# Mutating a minibinder against a bacterial SET domain-containing protein

The binder covers a surface of a bacterial SET domain-containing protein made up of a helical stretch rich in charged residues, a short strand with its neighboring loops, and the C-terminal tail. It is a 90-residue helical minibinder that meets this surface mainly through its fourth helix.

Target sequence: MKTDKVVIKQSDIHGKGVFATRDFKAGEIILQWDKSVILSDVEFERLSDNEKQYVNFMEGVHVYMQEPEKYVNHSSNPNTIAKQFCDIATRDIKEGEEITSNYDEV

Starting binder sequence: DAALVALAREALARLRRASGDGDAWERAARDAVADERLPDELREAIRRVLERFQEWRRNPGPESEPLILRISIQELEPVVYRIKKAAEAQ

Backbone model:
Amino acid sequence: MKTDKVVIKQSDIHGKGVFATRDFKAGEIILQWDKSVILSDVEFERLSDNEKQYVNFMEGVHVYMQEPEKYVNHSSNPNTIAKQFCDIATRDIKEGEEITSNYDEV
Amino acid sequence: DAALVALAREALARLRRASGDGDAWERAARDAVADERLPDELREAIRRVLERFQEWRRNPGPESEPLILRISIQELEPVVYRIKKAAEAQ
């Protein structure tokens, strides 16, 4: 868990969520994904639906997401973009704000 | 070829945009399956996730509809990626 930037708490969106512990400026990297667990296509397909929700496909690999980034929730009006295996602020984010991305943008 | 990749990416984007409305998503999926301009691999993959969604609607499990639709998108992403990579290989 990246405890100096974010905290995991209950979310109004879905289950657990990731929340800013301080202000961030647009362009800041909020989270860099832990890529220690990469799944093959077969391994991904064999996961339960519940487990599939924690897998992100980026640049040809299935990353099995770790804490805290696994709990970043979807929003159609997000405050981050997922790229280059990072969650990057797309606008200024205030302390206490939930970190979100648009899962439909990959 | 770049035109084929653009068609595949647009089909996926339409499904993503429709994911907030199961009826709209189903229509988009049917349209894509019927679109003979799309690669057969993508049409077949879309047919499979469409059939799973239709079956889930008839006999819902514990998953929410948004989760089922999101997972369906996730299963299509590698297919579009492979089409893109095949087009880049000469």

All structures and outcomes here are computed predictions, untested by experiment. Each step mutates the parent, meaning the best design so far, and mutations are always in the binder.

## Step 1: Arg16Asn + Ile68Tyr + Glu77Leu

Arg16 in helix 1 rests on target Asp104 and Val106. In helix 4, Ile68 grazes target Asp49 and Glu77 lies against target Phe57. The computed result is essentially unaltered binding, so the parent stays. Asn16 keeps only the Asp104 contact, Tyr68 settles against Asp49, and Leu77 adds Val106. Gains and losses may cancel.

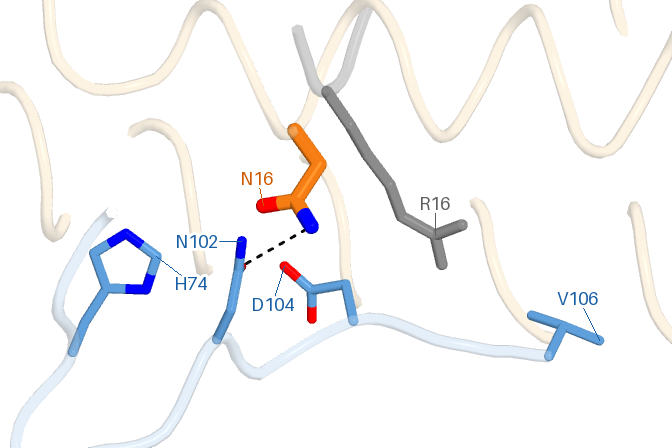
Arg16Asn near target His74, Asn102, Asp104 and Val106, with the old side chain gray, the new one orange and target residues blue. Each close-up shows one of several predicted models, with close polar atoms joined by dashes; only those that persist from model to model count as bonds in the text.

## Step 2: Arg16Lys + Ile71Leu + Gln74Met

Arg16 touches the target's tail, while in helix 4 Ile71 meets target Asp49 and Lys52, and Gln74 hydrogen-bonds to the backbone of target Lys52 and Val55. With these mutations included, the binder is expected to underperform the parent. Met74 touches target Phe44 and Val55 without those bonds, and binder Glu75 loses its salt bridge to target Lys52. Either loss could contribute.

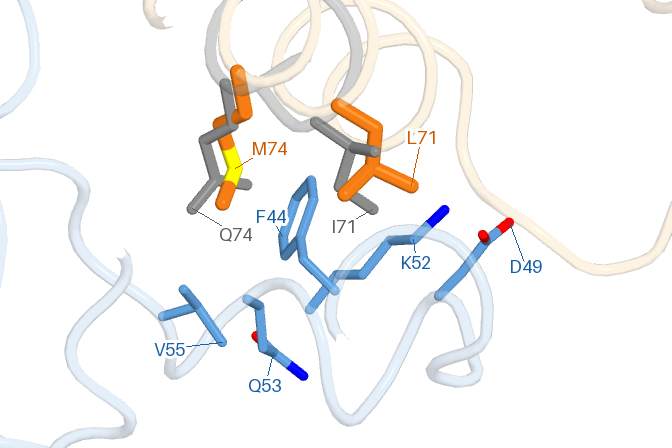
Gln74Met and Ile71Leu among target Phe44, Asp49, Lys52, Gln53 and Val55.

## Step 3: Ile71Tyr + Glu75Arg + Tyr81His

Ile71 and Glu75 both meet target Lys52, the latter through a salt bridge, and Tyr81 covers target Phe57, Glu59 and Gly60. This combination is predicted to hurt binding badly. The variant cannot be placed reliably on the target. An arginine facing a lysine may be repelled, but the three effects cannot be separated.

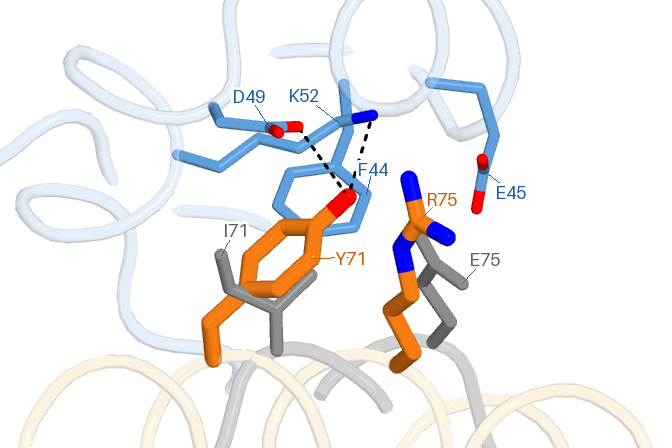
Glu75Arg and Ile71Tyr with target Phe44, Glu45, Asp49 and Lys52.

## Step 4: Leu67Gln

Leu67 in helix 4 leans on target Gln53. Leu67Gln is likely a setback. No dependable binding arrangement emerges, so there are no new contacts to explain why glutamine suits this parent poorly.

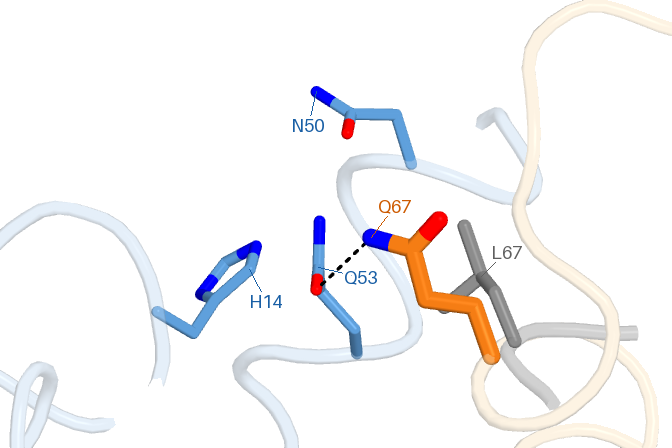
Leu67Gln near target His14, Asn50 and Gln53.

## Step 5: Asp1Ser + Trp56Tyr + Glu63Leu

Asp1 at the N-terminus and Trp56 in helix 3 make no lasting target contact, while loop residue Glu63 sits near the like charge of target Asp49. The takeaway is that predicted binding improves, and this variant becomes the parent.

Leu63 nestles against target Asp49 and Asn50, while Ser1 and Tyr56 stay off the interface. Binder Arg9 gains a hydrogen bond to the backbone of target Val106. Relief of charge repulsion is a plausible reason, though this step does not isolate it.

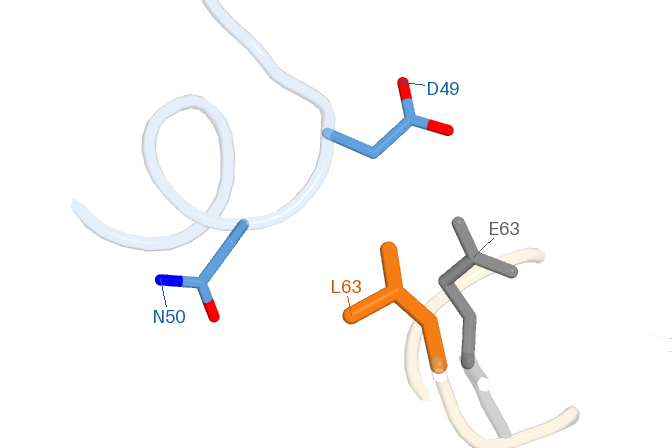
Glu63Leu beside target Asp49 and Asn50.

## Step 6: Gln74Leu

Gln74 hydrogen-bonds to the backbone of target Lys52 and Val55. Weaker binding is computed for Gln74Leu. Leucine only brushes these residues and their neighbors. Lacking an amide, it probably leaves the target's backbone groups without a polar partner.

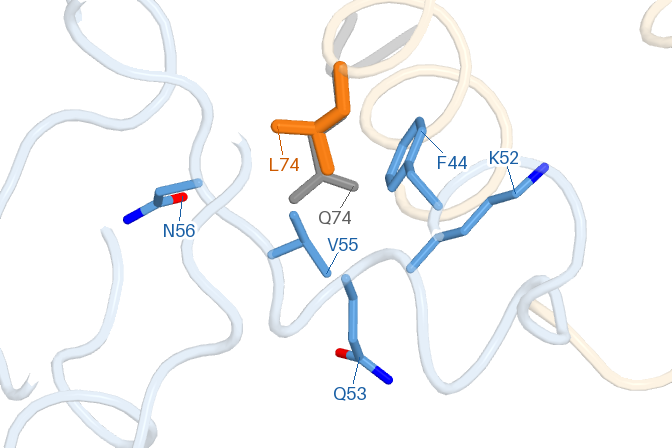
Gln74Leu amid target Phe44, Lys52, Gln53, Val55 and Asn56.

## Step 7: Arg16Asn + Ile71Glu + Ile73Arg

Arg16 now bonds to the backbone of target Asp104 and, like Ile73 in helix 4, touches target Tyr103. Ile71 lies against target Asp49 and Lys52. As long as it carries this set, the binder is predicted to fall far behind the parent. Its placement becomes uncertain, perhaps because two nonpolar contact residues acquire charges.

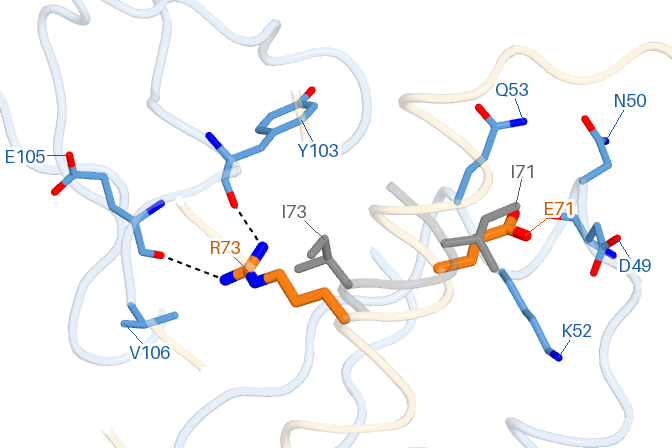
Ile71Glu and Ile73Arg with target residues including Asp49, Lys52 and Tyr103.

## Step 8: Leu12Asn

Consider Leu12Asn, in helix 1, where leucine presses against target Val106. It greatly harms modelled binding. Asn12 makes no steady contact, the binder shifts, and binder Arg9 loses its bond to Val106. The leucine-valine pairing probably anchors the target's tail in a way a small polar side chain cannot.

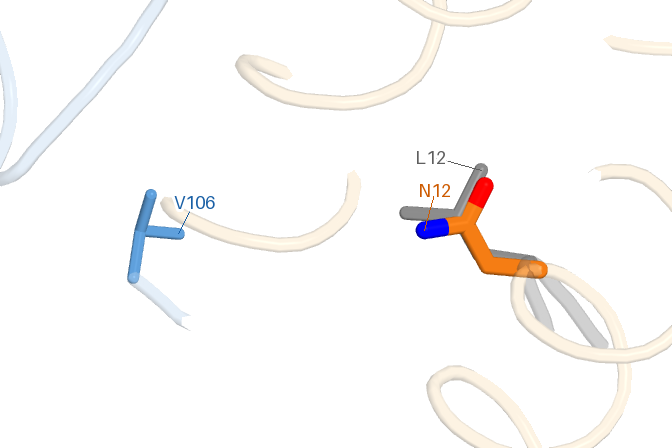
Leu12Asn next to target Val106.

## Step 9: Leu67Tyr + Gln74Glu + Glu75Trp

Leu67 touches target Gln53, Gln74 bonds to the target backbone, and Glu75 meets target Phe44 and Lys52. These mutations are likely a major setback. No clear docking geometry results. Added bulk, a missing hydrogen-bond donor at 74 and a lost salt bridge at 75 are all possible causes.

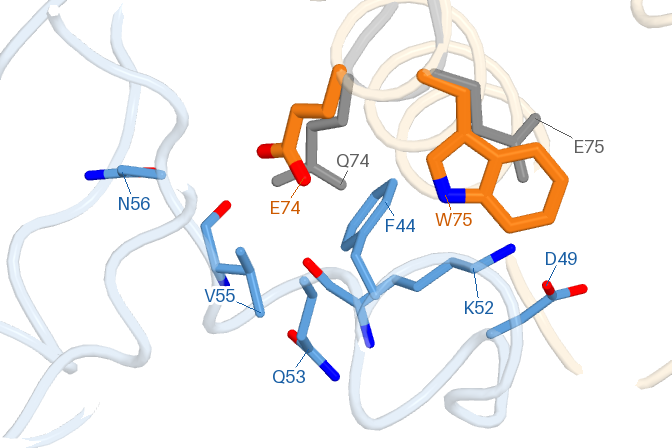
Glu75Trp and Gln74Glu, laid onto the parent's pose, near target Phe44, Lys52 and Val55.

## Step 10: Glu77Lys

Glu77 lies against target Phe57 and Val106. In short, predicted binding improves with Glu77Lys, which is carried forward. Lys77 keeps both contacts, and binder Ile68 and Ile71 gain contacts with target Asp49 and Gln53, respectively, although binder Arg9 and Gln74 each lose a backbone bond. A positive charge plausibly suits the acidic tail, which carries target Asp104 and Glu105, while lysine's methylene chain preserves the packing.

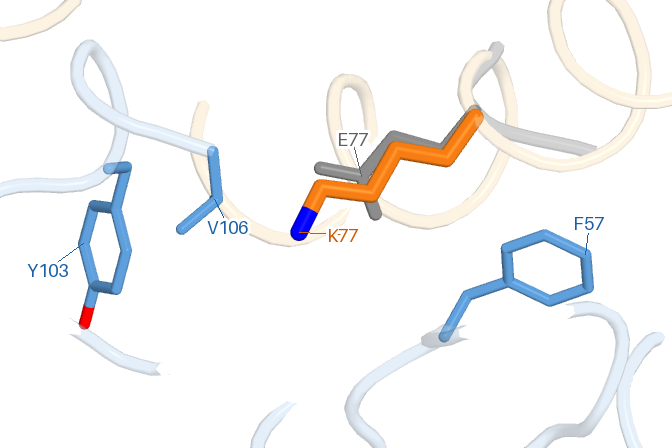
Glu77Lys with target Phe57, Tyr103 and Val106.

## Step 11: Arg52Lys + Leu67Gln + Ile71Val

Arg52 in helix 3 forms a salt bridge with target Asp49. Leu67 touches target Gln53, and Ile71 spans target Asp49, Lys52 and Gln53. Tighter binding is computed for the trio, making it the new parent.

Binder Lys52 retains the bridge, Gln67 hydrogen-bonds to target His14 and Gln53, and the smaller Val71 lets go of Asp49. The new bonds may help, but Leu67Gln alone is unfavorable in step 4, so any benefit seems to depend on the surrounding sequence.

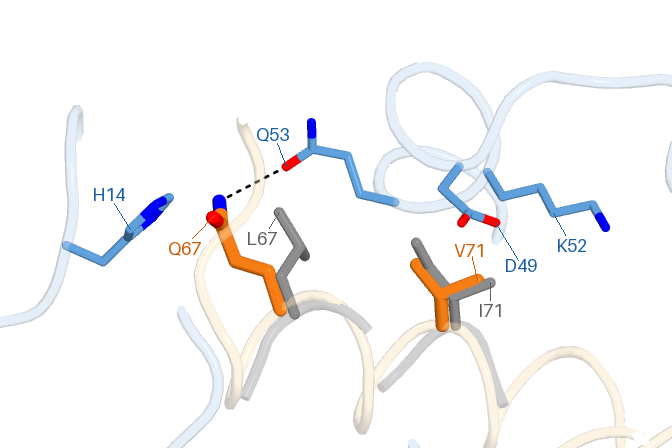
Ile71Val and Leu67Gln with target His14, Asp49, Lys52 and Gln53.

## Step 12: Arg70Tyr + Lys77Asp + Pro78Leu

Along helix 4, Arg70 skims target His74, Lys77 now bonds to the backbone of target Phe57 and Tyr103, and Pro78 fits against target Phe57 and His62. With this set in place, the binder is expected to trail the parent by a wide margin. It finds no convincing position. Aspartate cannot donate lysine's hydrogen bonds, though the other two mutations may also be responsible.

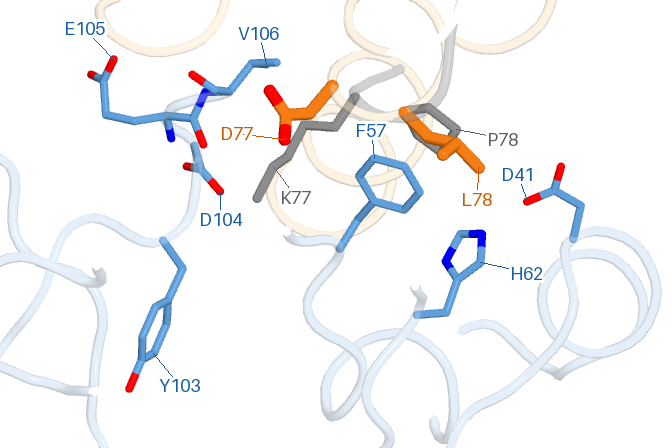
Lys77Asp and Pro78Leu, laid onto the parent's pose, near target Phe57, His62, Tyr103 and Val106.

## Step 13: Ala3Glu

Ala3Glu falls early in helix 1, where alanine has no stable target contact. It makes little difference to predicted binding and is not kept. Glu3 also stays clear of the target, which probably explains the tolerance.

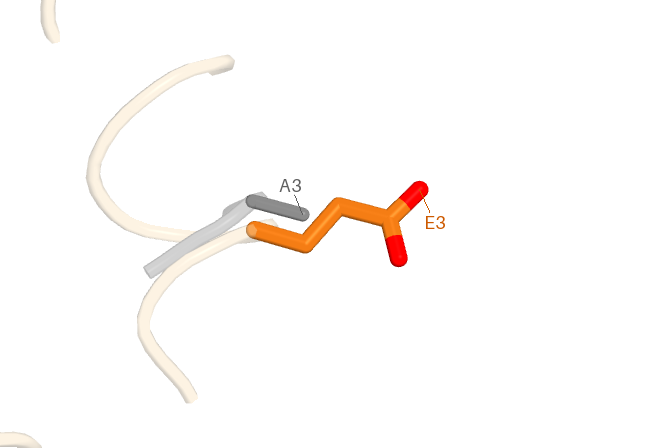
Ala3Glu, with no target residue close enough to draw.

## Step 14: Leu63Glu

Leu63 rests on target Asp49 and Asn50. Restoring glutamate is likely a loss. Glu63 keeps both contacts and even bonds to the Asn50 backbone, while binder Leu12 loses target Val106. Placing an acid beside Asp49 seems to cost more than the bond returns, supporting a role for Leu63 in step 5.

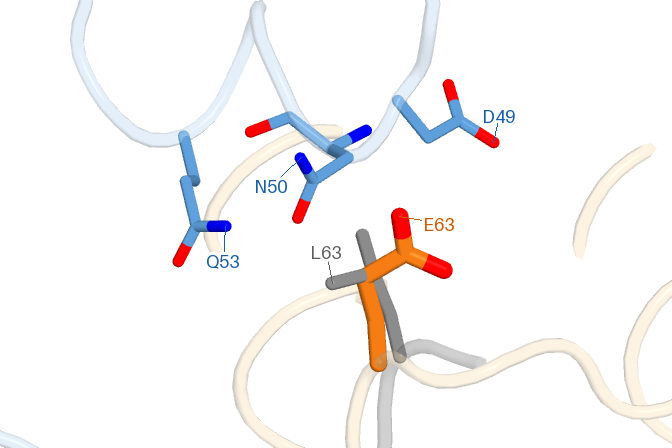
Leu63Glu beside target Asp49, Asn50 and Gln53.

## Step 15: Lys52Glu + Leu63Ile + Gln74Ala

Binder Lys52 pairs with target Asp49, Leu63 touches target Asp49 and Asn50, and Gln74 now bonds to the backbone of target Phe57. The upshot is that predicted binding deteriorates sharply. Glu52 disengages, Ile63 keeps only Asp49, and Ala74 scarcely reaches target Phe44. The loss may be shared, since each position gives up an interaction.

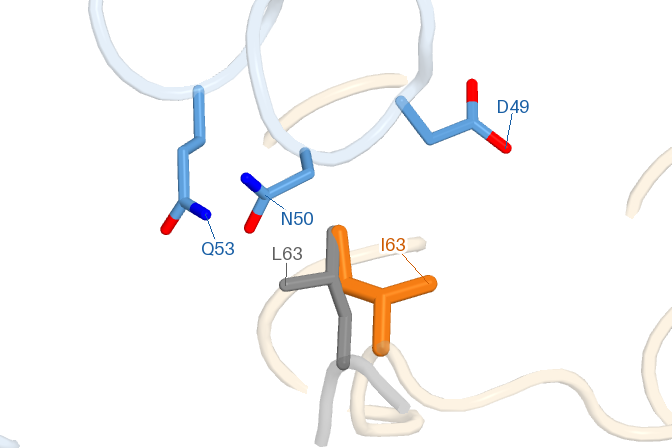
Leu63Ile near target Asp49, Asn50 and Gln53.

## Step 16: Arg16Tyr

Arg16 lies against target Asp104. Computed binding is about the same for Arg16Tyr, and the parent is retained. Tyr16 meets target His74 and Asn102 instead, apparently an even trade.

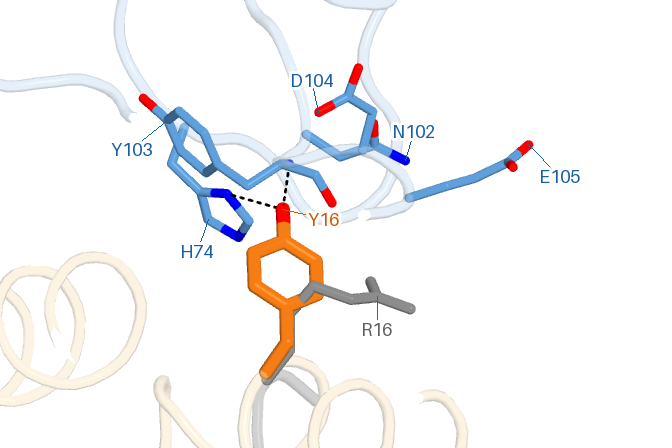
Arg16Tyr with target His74, Asn102, Tyr103, Asp104 and Glu105.

## Step 17: Leu63Phe

Leu63 contacts target Asp49 and Asn50. As long as phenylalanine replaces it, the binder is predicted to underperform the parent. Phe63 touches the same pair, but binder Gln67 loses its hydrogen bond to target Gln53, suggesting that the larger ring disturbs its neighbors.

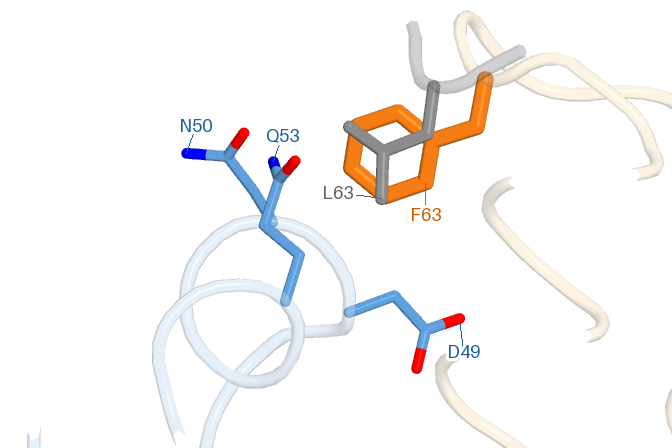
Leu63Phe beside target Asp49, Asn50 and Gln53.

## Step 18: Leu63Phe + Ile73Val + Tyr81Gln

Leu63 meets target Asp49 and Asn50, Ile73 now lacks a steady contact, and Tyr81 covers target Phe57, Glu59 and Gly60. Together, these mutations severely hurt modelled binding. Phe63 keeps its partners and Val73 has none, but Gln81 touches only Phe57, and binder Lys77 loses its bond to that residue's backbone. The drop exceeds that for Leu63Phe alone, plausibly because the tyrosine ring is gone, though Ile73Val may contribute.

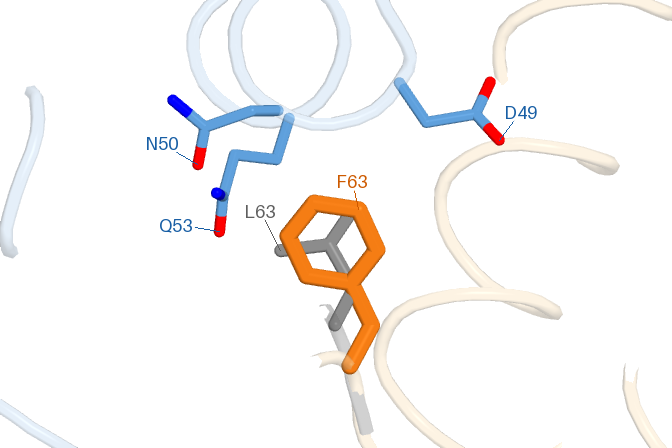
Leu63Phe in the triple variant, with target Asp49, Asn50 and Gln53.

## The resulting design and what the target wants

The best design comes from step 11 and carries Asp1Ser + Arg52Lys + Trp56Tyr + Glu63Leu + Leu67Gln + Ile71Val + Glu77Lys. It is predicted to bind far better than the starting design, with a confidently modelled interface.

Final binder sequence: SAALVALAREALARLRRASGDGDAWERAARDAVADERLPDELREAIRRVLEKFQEYRRNPGPLSEPQILRVSIQELKPVVYRIKKAAEAQ

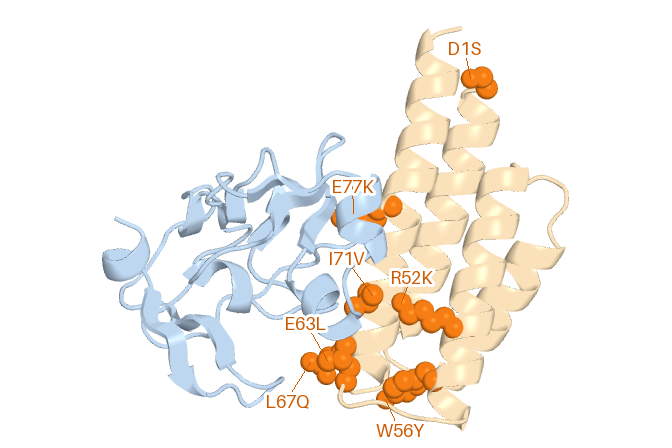
The final complex, with the target pale blue, the binder pale orange and side chains that differ from the start as orange spheres.

The predictions favor a fourth helix that offers hydrogen bonds to the target backbone, through glutamine at 74 and lysine at 77. They also favor leucine at 12 against target Val106, and leucine at 63 against target Asp49 and Asn50. Single mutations support all four choices.

Less directly supported are binder Pro78 and Tyr81 around target Phe57, a compact nonpolar residue at 71, and salt bridges from binder Lys52, Glu75 and Arg82 to target Asp49, Lys52 and Asp41, respectively. Binder Gln67 appears to depend on context, while positions 3 and 16 tolerate some change.

The predictions argue against a small polar residue at 12, an acid or a large ring at 63, and a nonpolar residue at 74. Combinations that put an acid at binder position 52, 71 or 77, or replace Glu75 or Tyr81, also fare poorly.